The site on this DUF503 domain-containing protein, from Eubacteriales, posed a problem of mixed chemistry. A helix crowded with acidic side chains also carried an aromatic tyrosine, and beside it ran a strand with exposed backbone groups. A binder had to cover this surface while making up for the water it displaced from so many polar atoms.

Target sequence: MFILAMRFVIKLPWVKSLKDKRRVKRSLVDSMSKRYNISIKEVESQDLHQTLVLGLSHTALGQSDAEQMAETFTDYIYENAEGEISLVEQEIFSFY

Starting minibinder, 91 residues: MTLEEFSREAQSILQELAREAKKENPDMELANRLAKEATDLLASFIKEQGKEDEELDEMFAEADEAMKKGEPKLAVRILFRVLFRFMPKVQ

Predicted starting complex, target first:
Amino acid sequence: MFILAMRFVIKLPWVKSLKDKRRVKRSLVDSMSKRYNISIKEVESQDLHQTLVLGLSHTALGQSDAEQMAETFTDYIYENAEGEISLVEQEIFSFY
Amino acid sequence: MTLEEFSREAQSILQELAREAKKENPDMELANRLAKEATDLLASFIKEQGKEDEELDEMFAEADEAMKKGEPKLAVRILFRVLFRFMPKVQ
């Protein structure tokens, strides 16, 4: 069993308030949660309206499966975020 | 052009193309213009960095073919993957 963990830092220079940020976050989190079997949440910078930090986890069956899914989630975030992705981090953990 | 300026500008163009590509009836004239703008920016930055290679040339050809077939969603995916080659990943 493998666990994929990812962190995305998204800059939102056009966002004017935490209310607007929450709408952007909810839209992206809800659409990904419906599309993929993942856990995804805002994990940092909750009080900053121009920075959205999303954490994601996914259960994978193998190293190659985890890597392929990391690419899929990265594609989705880049294509569907209404902001600038400034950092993508990933780790793949194996459990025997 | 700096990596940060390149990344911001490329993402802006490609996200606009992605939004157009998702429409029920995409404006293909706009989509083609955005795809060309993104391709020109990506290719110019790659040349400026001296990082041209055969795989990137093939990716650009695939994106162009996707646009010719009226498949802007596929072109967006390919062009974002060109951008990924230059974005830092941290493990």
């Amino acid at each position: 069993m493998f666990i994929l963990a990812m962190r995305f830092v998204i800059k939102l220079p056009w966002v004017k308030s935490l209310k607007d940020k929450r709408r952007v976050k909810r839209s992206l989190v809800d659409s990904m949660s419906k599309r993929y079997n993942i856990s995804i949440k805002e994990v940092e910078s909750q009080d900053l309206h121009q920075t959205l930090v999303l954490g994601l986890s996914h259960t994978a069956l193998g190293q190659s499966d985890a890597e392929q899914m990391a690419e899929t989630f990265t594609d989705y975030i880049y294509e569907n975020a209404e902001g600038e992705i400034s950092l993508v981090e990933q780790e793949i953990f194996s459990f025997y | 052009m700096t990596l940060e300026e390149f990344s911001r500008e490329a993402q802006s163009i490609l996200q606009e193309l992605a939004r157009e590509a998702k429409k029920e009836n995409p404006d293909m004239e706009l989509a083609n213009r955005l795809a060309k703008e993104a391709t020109d920016l990506l290719a110019s930055f790659i040349k400026e960095q001296g990082k041209e290679d055969e795989e990137l040339d093939e990716m650009f050809a695939e994106a162009d073919e996707a646009m010719k077939k009226g498949e802007p969603k596929l072109a967006v995916r390919i062009l974002f993957r060109v951008l990924f080659r230059f974005m830092p990943k941290v493990q």

All structures and binding outcomes here were computed by prediction, and none was measured.

In the starting design, binder helix 1 placed Q11 and Q15 against the target backbone, while helix 4 faced the acidic helix with R77, F80, R81 and F84. Each mutant was made by changing the parent, meaning the best binder design up to that point, and was compared with it.

## Mutant 1

With R81->H + M87->R, the modelled interaction got far weaker. In the parent, binder R81 formed a salt bridge with target D75 and lay against E71, while binder M87 only grazed target Y78 and I85. The mutant could not be placed reliably. A shorter, mostly neutral histidine would probably lose the bridge, although the two changes were not separated.

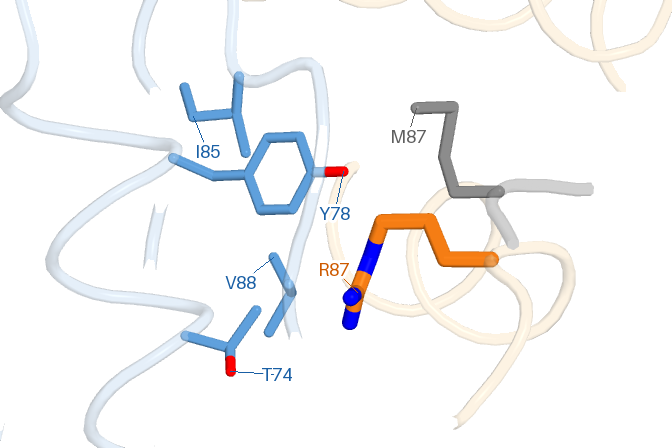
Binder M87->R near target T74, Y78, I85 and V88, with the old side chain gray, the new one orange and target residues blue. These views use one predicted model apiece and draw its polar contacts as dashes; some don't hold up in repeat predictions, and the text doesn't count them.

## Mutant 2

F84->N left the modelled interaction about as strong as before, and was not kept. The binder's phenylalanine had covered target T74, D75 and Y78, whereas asparagine reached only Y78. Binder Q15 also lost its hydrogen bond to the target Y78 backbone. Despite its contacts, the ring apparently added little in this partly acidic spot.

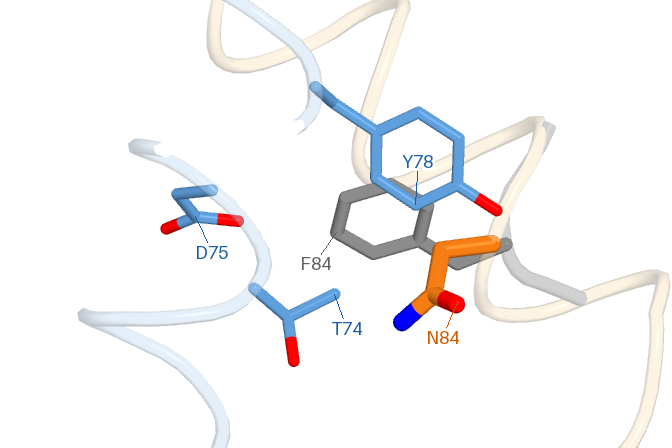
Binder F84->N beside target T74, D75 and Y78.

## Mutant 3

F80->W + R81->V underperformed the parent in silico by a wide margin. Binder F80 had rested on target Y78 and E79, next to the bridge from binder R81 to target D75, and no dependable complex was predicted afterward. Tryptophan may have been too bulky, but this was also the second large setback involving removal of R81's positive charge.

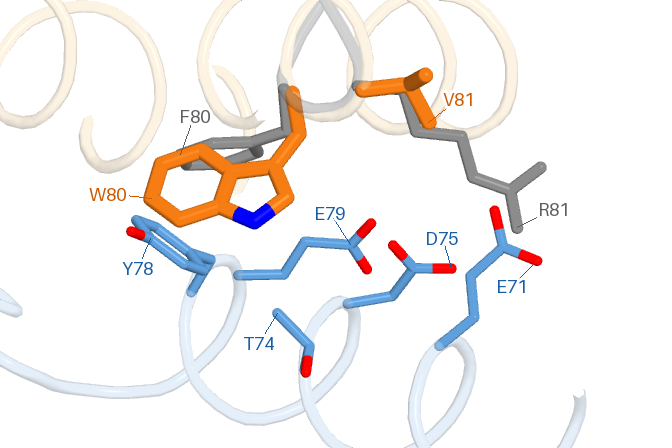
Binder F80->W + R81->V, laid onto the parent's pose, with target E71, T74, D75, Y78 and E79.

## Mutant 4

F84->R + M87->R was computed to be favorable, and this mutant became the parent. Binder R84 kept contact with target T74 and Y78 and added salt bridges to E71 and D75. Arginine suits such a patch because its long stem can lie along neighbors while its tip pairs with carboxylates. Binder R87 made no lasting contact, so R84 was the likelier source of the gain, though it was not tested alone.

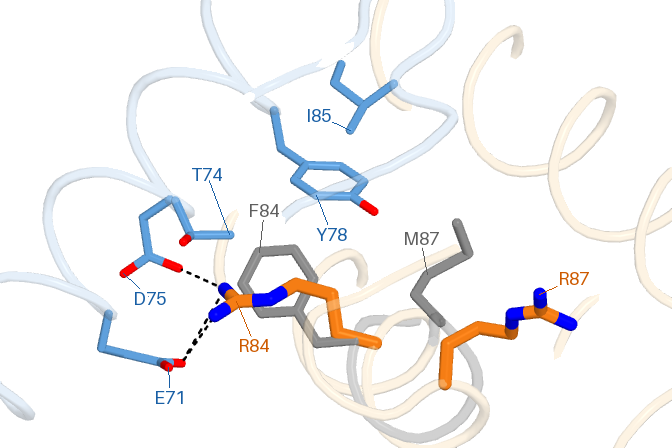
Binder F84->R + M87->R with target E71, T74, D75, Y78 and I85.

## Mutant 5

The F80->L mutant was expected to be a weaker binder. Leucine on helix 4 touched the same target residues as phenylalanine, Y78 and E79, so the contacts alone did not explain the drop. A broad, flat ring may have fitted that surface more closely than a smaller, branched side chain.

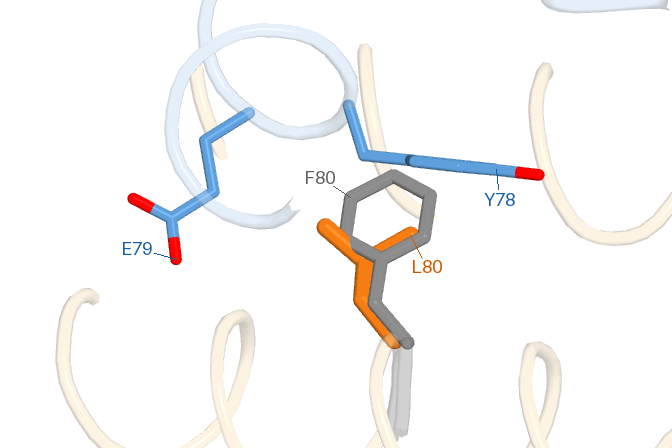
Binder F80->L against target Y78 and E79.

## Mutant 6

Q15->E + R84->K was computed to be strongly unfavorable. Binder Q15 had hydrogen-bonded to the backbone of target Y78 and G83, and binder R84 had bridged target E71 and D75. The mutant had no trustworthy docking arrangement. Glutamate cannot donate hydrogen bonds to backbone carbonyls and brings negative charge to an acidic site, making it the more obvious suspect. Lysine kept the positive charge but may have paired less well.

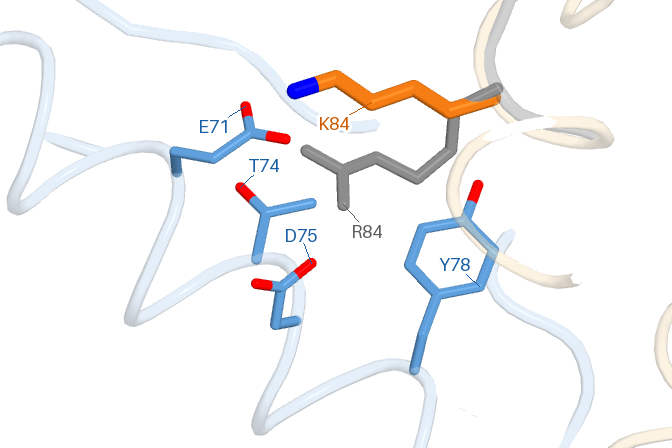
Binder R84->K, laid onto the parent's pose, with target E71, T74, D75 and Y78.

## Mutant 7

Q15->V + R84->Y made the modelled interaction much weaker. The binder's placement again became uncertain. Valine has no polar group to replace Q15's bonds to the target backbone, and tyrosine has no charge to replace R84's bridges to target E71 and D75. Either loss, or both, could have been responsible.

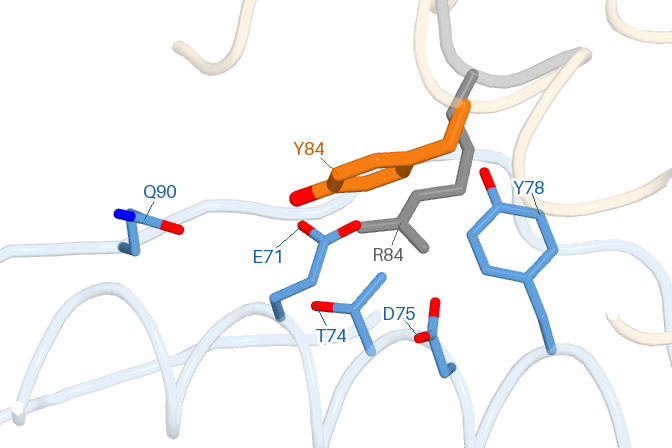
Binder R84->Y with target E71, T74, D75, Y78 and Q90.

## Mutant 8

L83->F outperformed the parent in silico and was carried forward. Leucine on helix 4 had scarcely reached target Y78, whereas phenylalanine packed against it, plausibly benefiting from contact between the rings. The binder also shifted: its R87 gained a salt bridge to target D75, and its Q91 a backbone hydrogen bond to target V88. Some contacts were given up, including bridges from binder R8 and R77 to target E84 and E79, respectively.

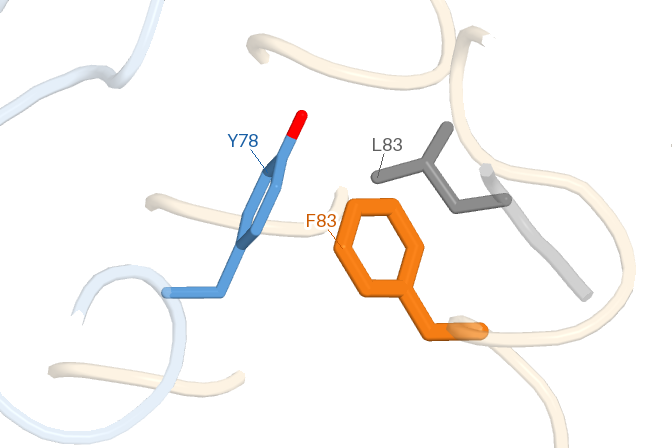
Binder L83->F next to target Y78.

## Mutant 9

R87->I + V90->L was computed to be roughly neutral, so the parent stayed. Binder I87 lost the bridge to target D75 and only brushed Y78. Binder position 90 moved from target V88, E89 and Q90 to L87, and binder Q91 lost its backbone bonds. Meanwhile binder R77 picked up a bridge to target D75, which may have offset the losses.

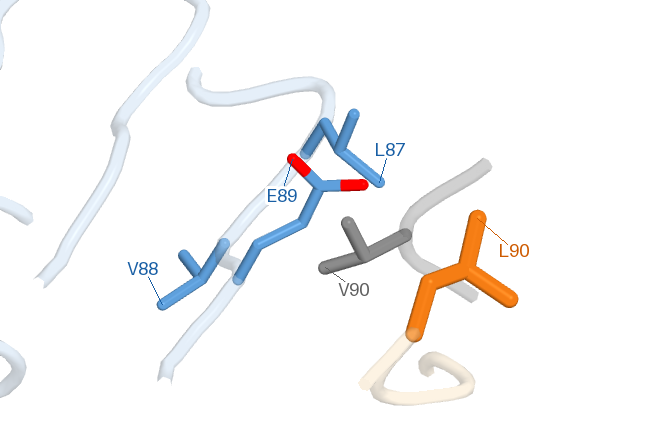
Binder V90->L, with the parent laid onto the new pose, near target L87, V88 and E89.

## Mutant 10

With R8->K + Q15->N, the design was expected to be a far weaker binder. Binder K8 kept little of arginine's contact with target E84. Binder Q15 had bonded to the backbone of target Y78, A81 and G83, but N15 held only the G83 bond and leaned on E82. Binder Q91 lost its backbone bonds too. Asparagine offers the same amide one carbon shorter, so reach probably mattered, although the change at position 8 may have shared the cost.

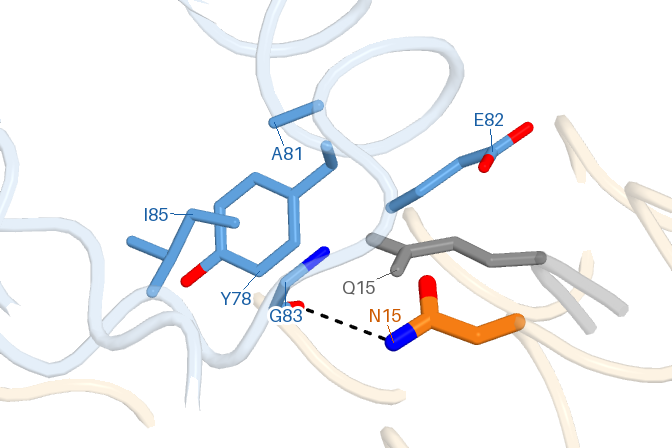
Binder Q15->N with target Y78, A81, E82, G83 and I85.

## Mutant 11

Q11->I alone was enough to make the modelled interaction far weaker. Binder Q11 had nestled among target Y78, E84 and I85 and hydrogen-bonded to the I85 backbone. No reliable complex emerged with isoleucine, which suggested that a branched hydrocarbon could not stand in for the slender side chain and its polar tip.

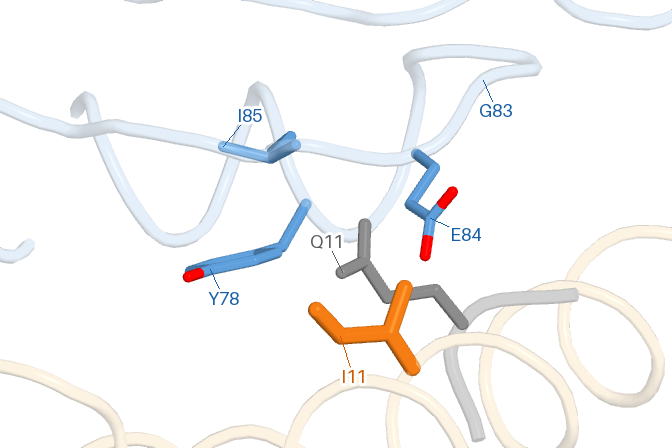
Binder Q11->I among target Y78, G83, E84 and I85.

## Mutant 12

F83->H underperformed in silico. Histidine made only glancing contact with target Y78, where phenylalanine had packed. The binder shifted, and its R77 took over from R87 in bridging target D75. Together with the earlier leucine, this suggested that position 83 was best served by a large, nonpolar ring.

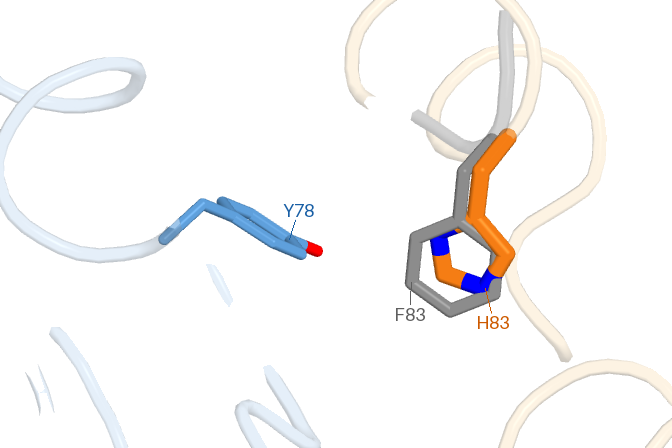
Binder F83->H beside target Y78, with the parent laid onto the new pose.

## Mutant 13

E24->P made no appreciable difference to predicted binding and was not adopted. This binder loop position had no persistent contact with the target as either glutamate or proline, consistent with the neutral result.

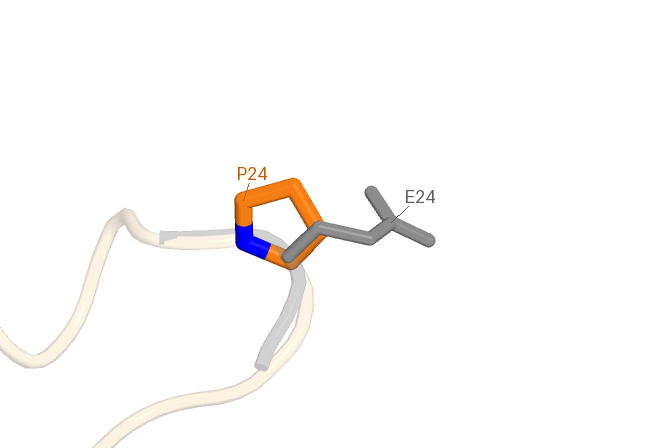
Binder E24->P, with no target residue close enough to draw.

## Mutant 14

S7->L + V90->M was computed to be unfavorable. On binder helix 1, serine's faint contact with target Y78 disappeared. Binder M90 lay against target L87 and E89 and made backbone hydrogen bonds to V88 and Q90, both of which valine had packed against. However, the binder moved, its Q91 lost a bond to target V88, and its R77 replaced R87 at target D75. These exchanges did not single out a cause.

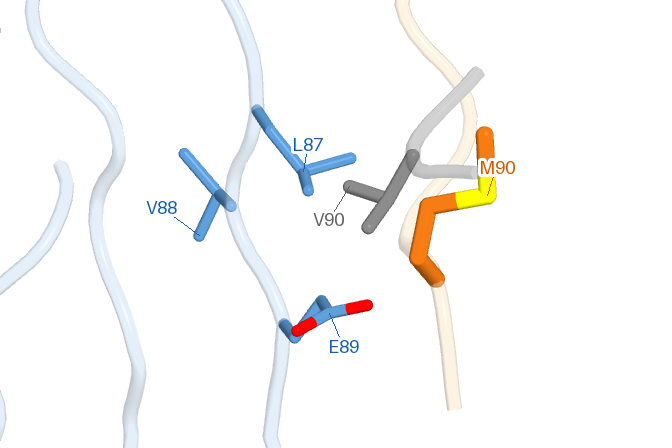
Binder V90->M, with the parent laid onto the new pose, near target L87, V88 and E89.

## Mutant 15

Q11->R fell far short of the parent in silico. The snug contacts of binder Q11 with target Y78, E84 and I85 gave way to an uncertain placement. Positive charge was evidently not enough, even next to target E84. As with isoleucine, the likely problem was losing glutamine's fit and its bond to the target I85 backbone.

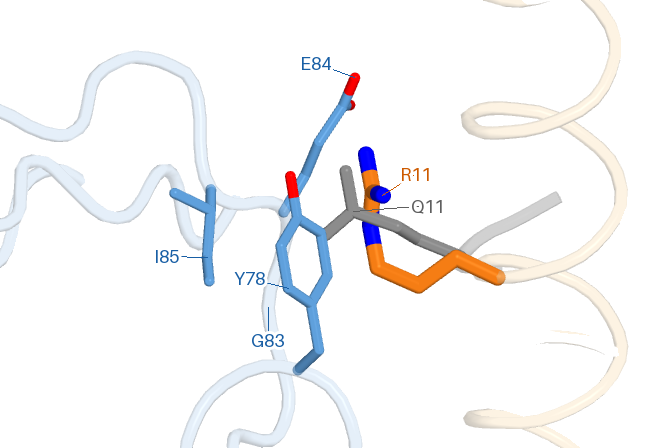
Binder Q11->R among target Y78, G83, E84 and I85.

## Mutant 16

After P88->M + V90->Q, the modelled interaction got stronger, and both changes were kept. Binder P88 had skimmed target Y78, and binder V90 had rested on target V88, E89 and Q90, yet neither replacement held a steady contact. Instead the binder shifted, its S7 gained a hydrogen bond to target E84, and its R77 bridged target D75 in place of R87. Removing proline may have let the end of helix 4 settle differently, but neither change was isolated and the contacts gave no direct explanation.

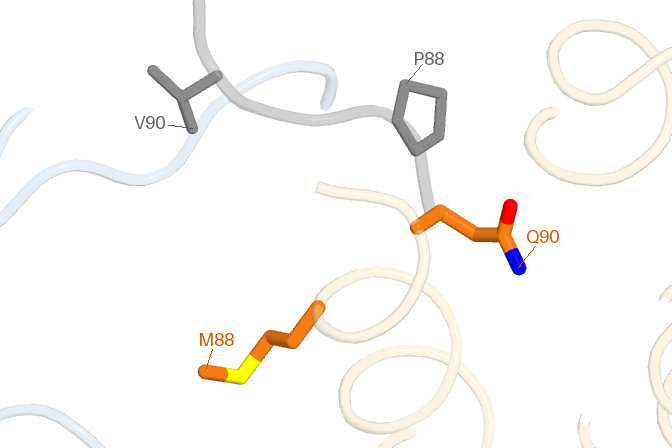
Binder P88->M + V90->Q, with the parent laid onto the new pose and no target residue close enough to draw.

## What the predictions favored

Mutant 16 was the best design overall and was expected to be a far stronger binder than the start. It carried L83->F + F84->R + M87->R + P88->M + V90->Q.

Final sequence: MTLEEFSREAQSILQELAREAKKENPDMELANRLAKEATDLLASFIKEQGKEDEELDEMFAEADEAMKKGEPKLAVRILFRVFRRFRMKQQ

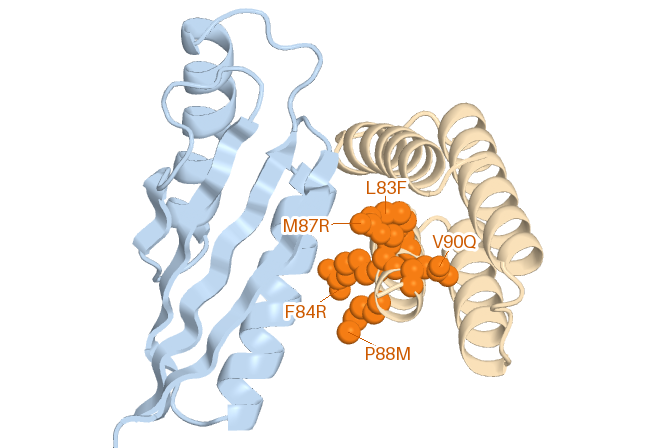
The whole final complex, with the target pale blue, the binder pale orange and side chains that differ from the start as orange spheres.

On binder helix 4, the predictions favored arginines at 81 and 84 facing target E71 and D75, supported by binder R77 at target D75 and E79. Beside them, phenylalanines at binder 80 and 83 covered target Y78. Leucine at either position, or histidine at 83, did less well.

On binder helix 1, they favored glutamines at 11 and 15, whose amides reached the target backbone at Y78, A81, G83 and I85. Single changes supported Q11 directly, whereas the evidence for Q15, R81 and R84 came from paired changes. Binder S7, R8 and K22 added polar contacts with target E84 and N80, while binder positions 24, 87, 88 and 90 made no steady contact in the final complex.

The changes to avoid, by these predictions, were replacing either glutamine, even with a similar residue, stripping positive charge from 81 or 84, and shrinking the aromatic surface against the target's tyrosine.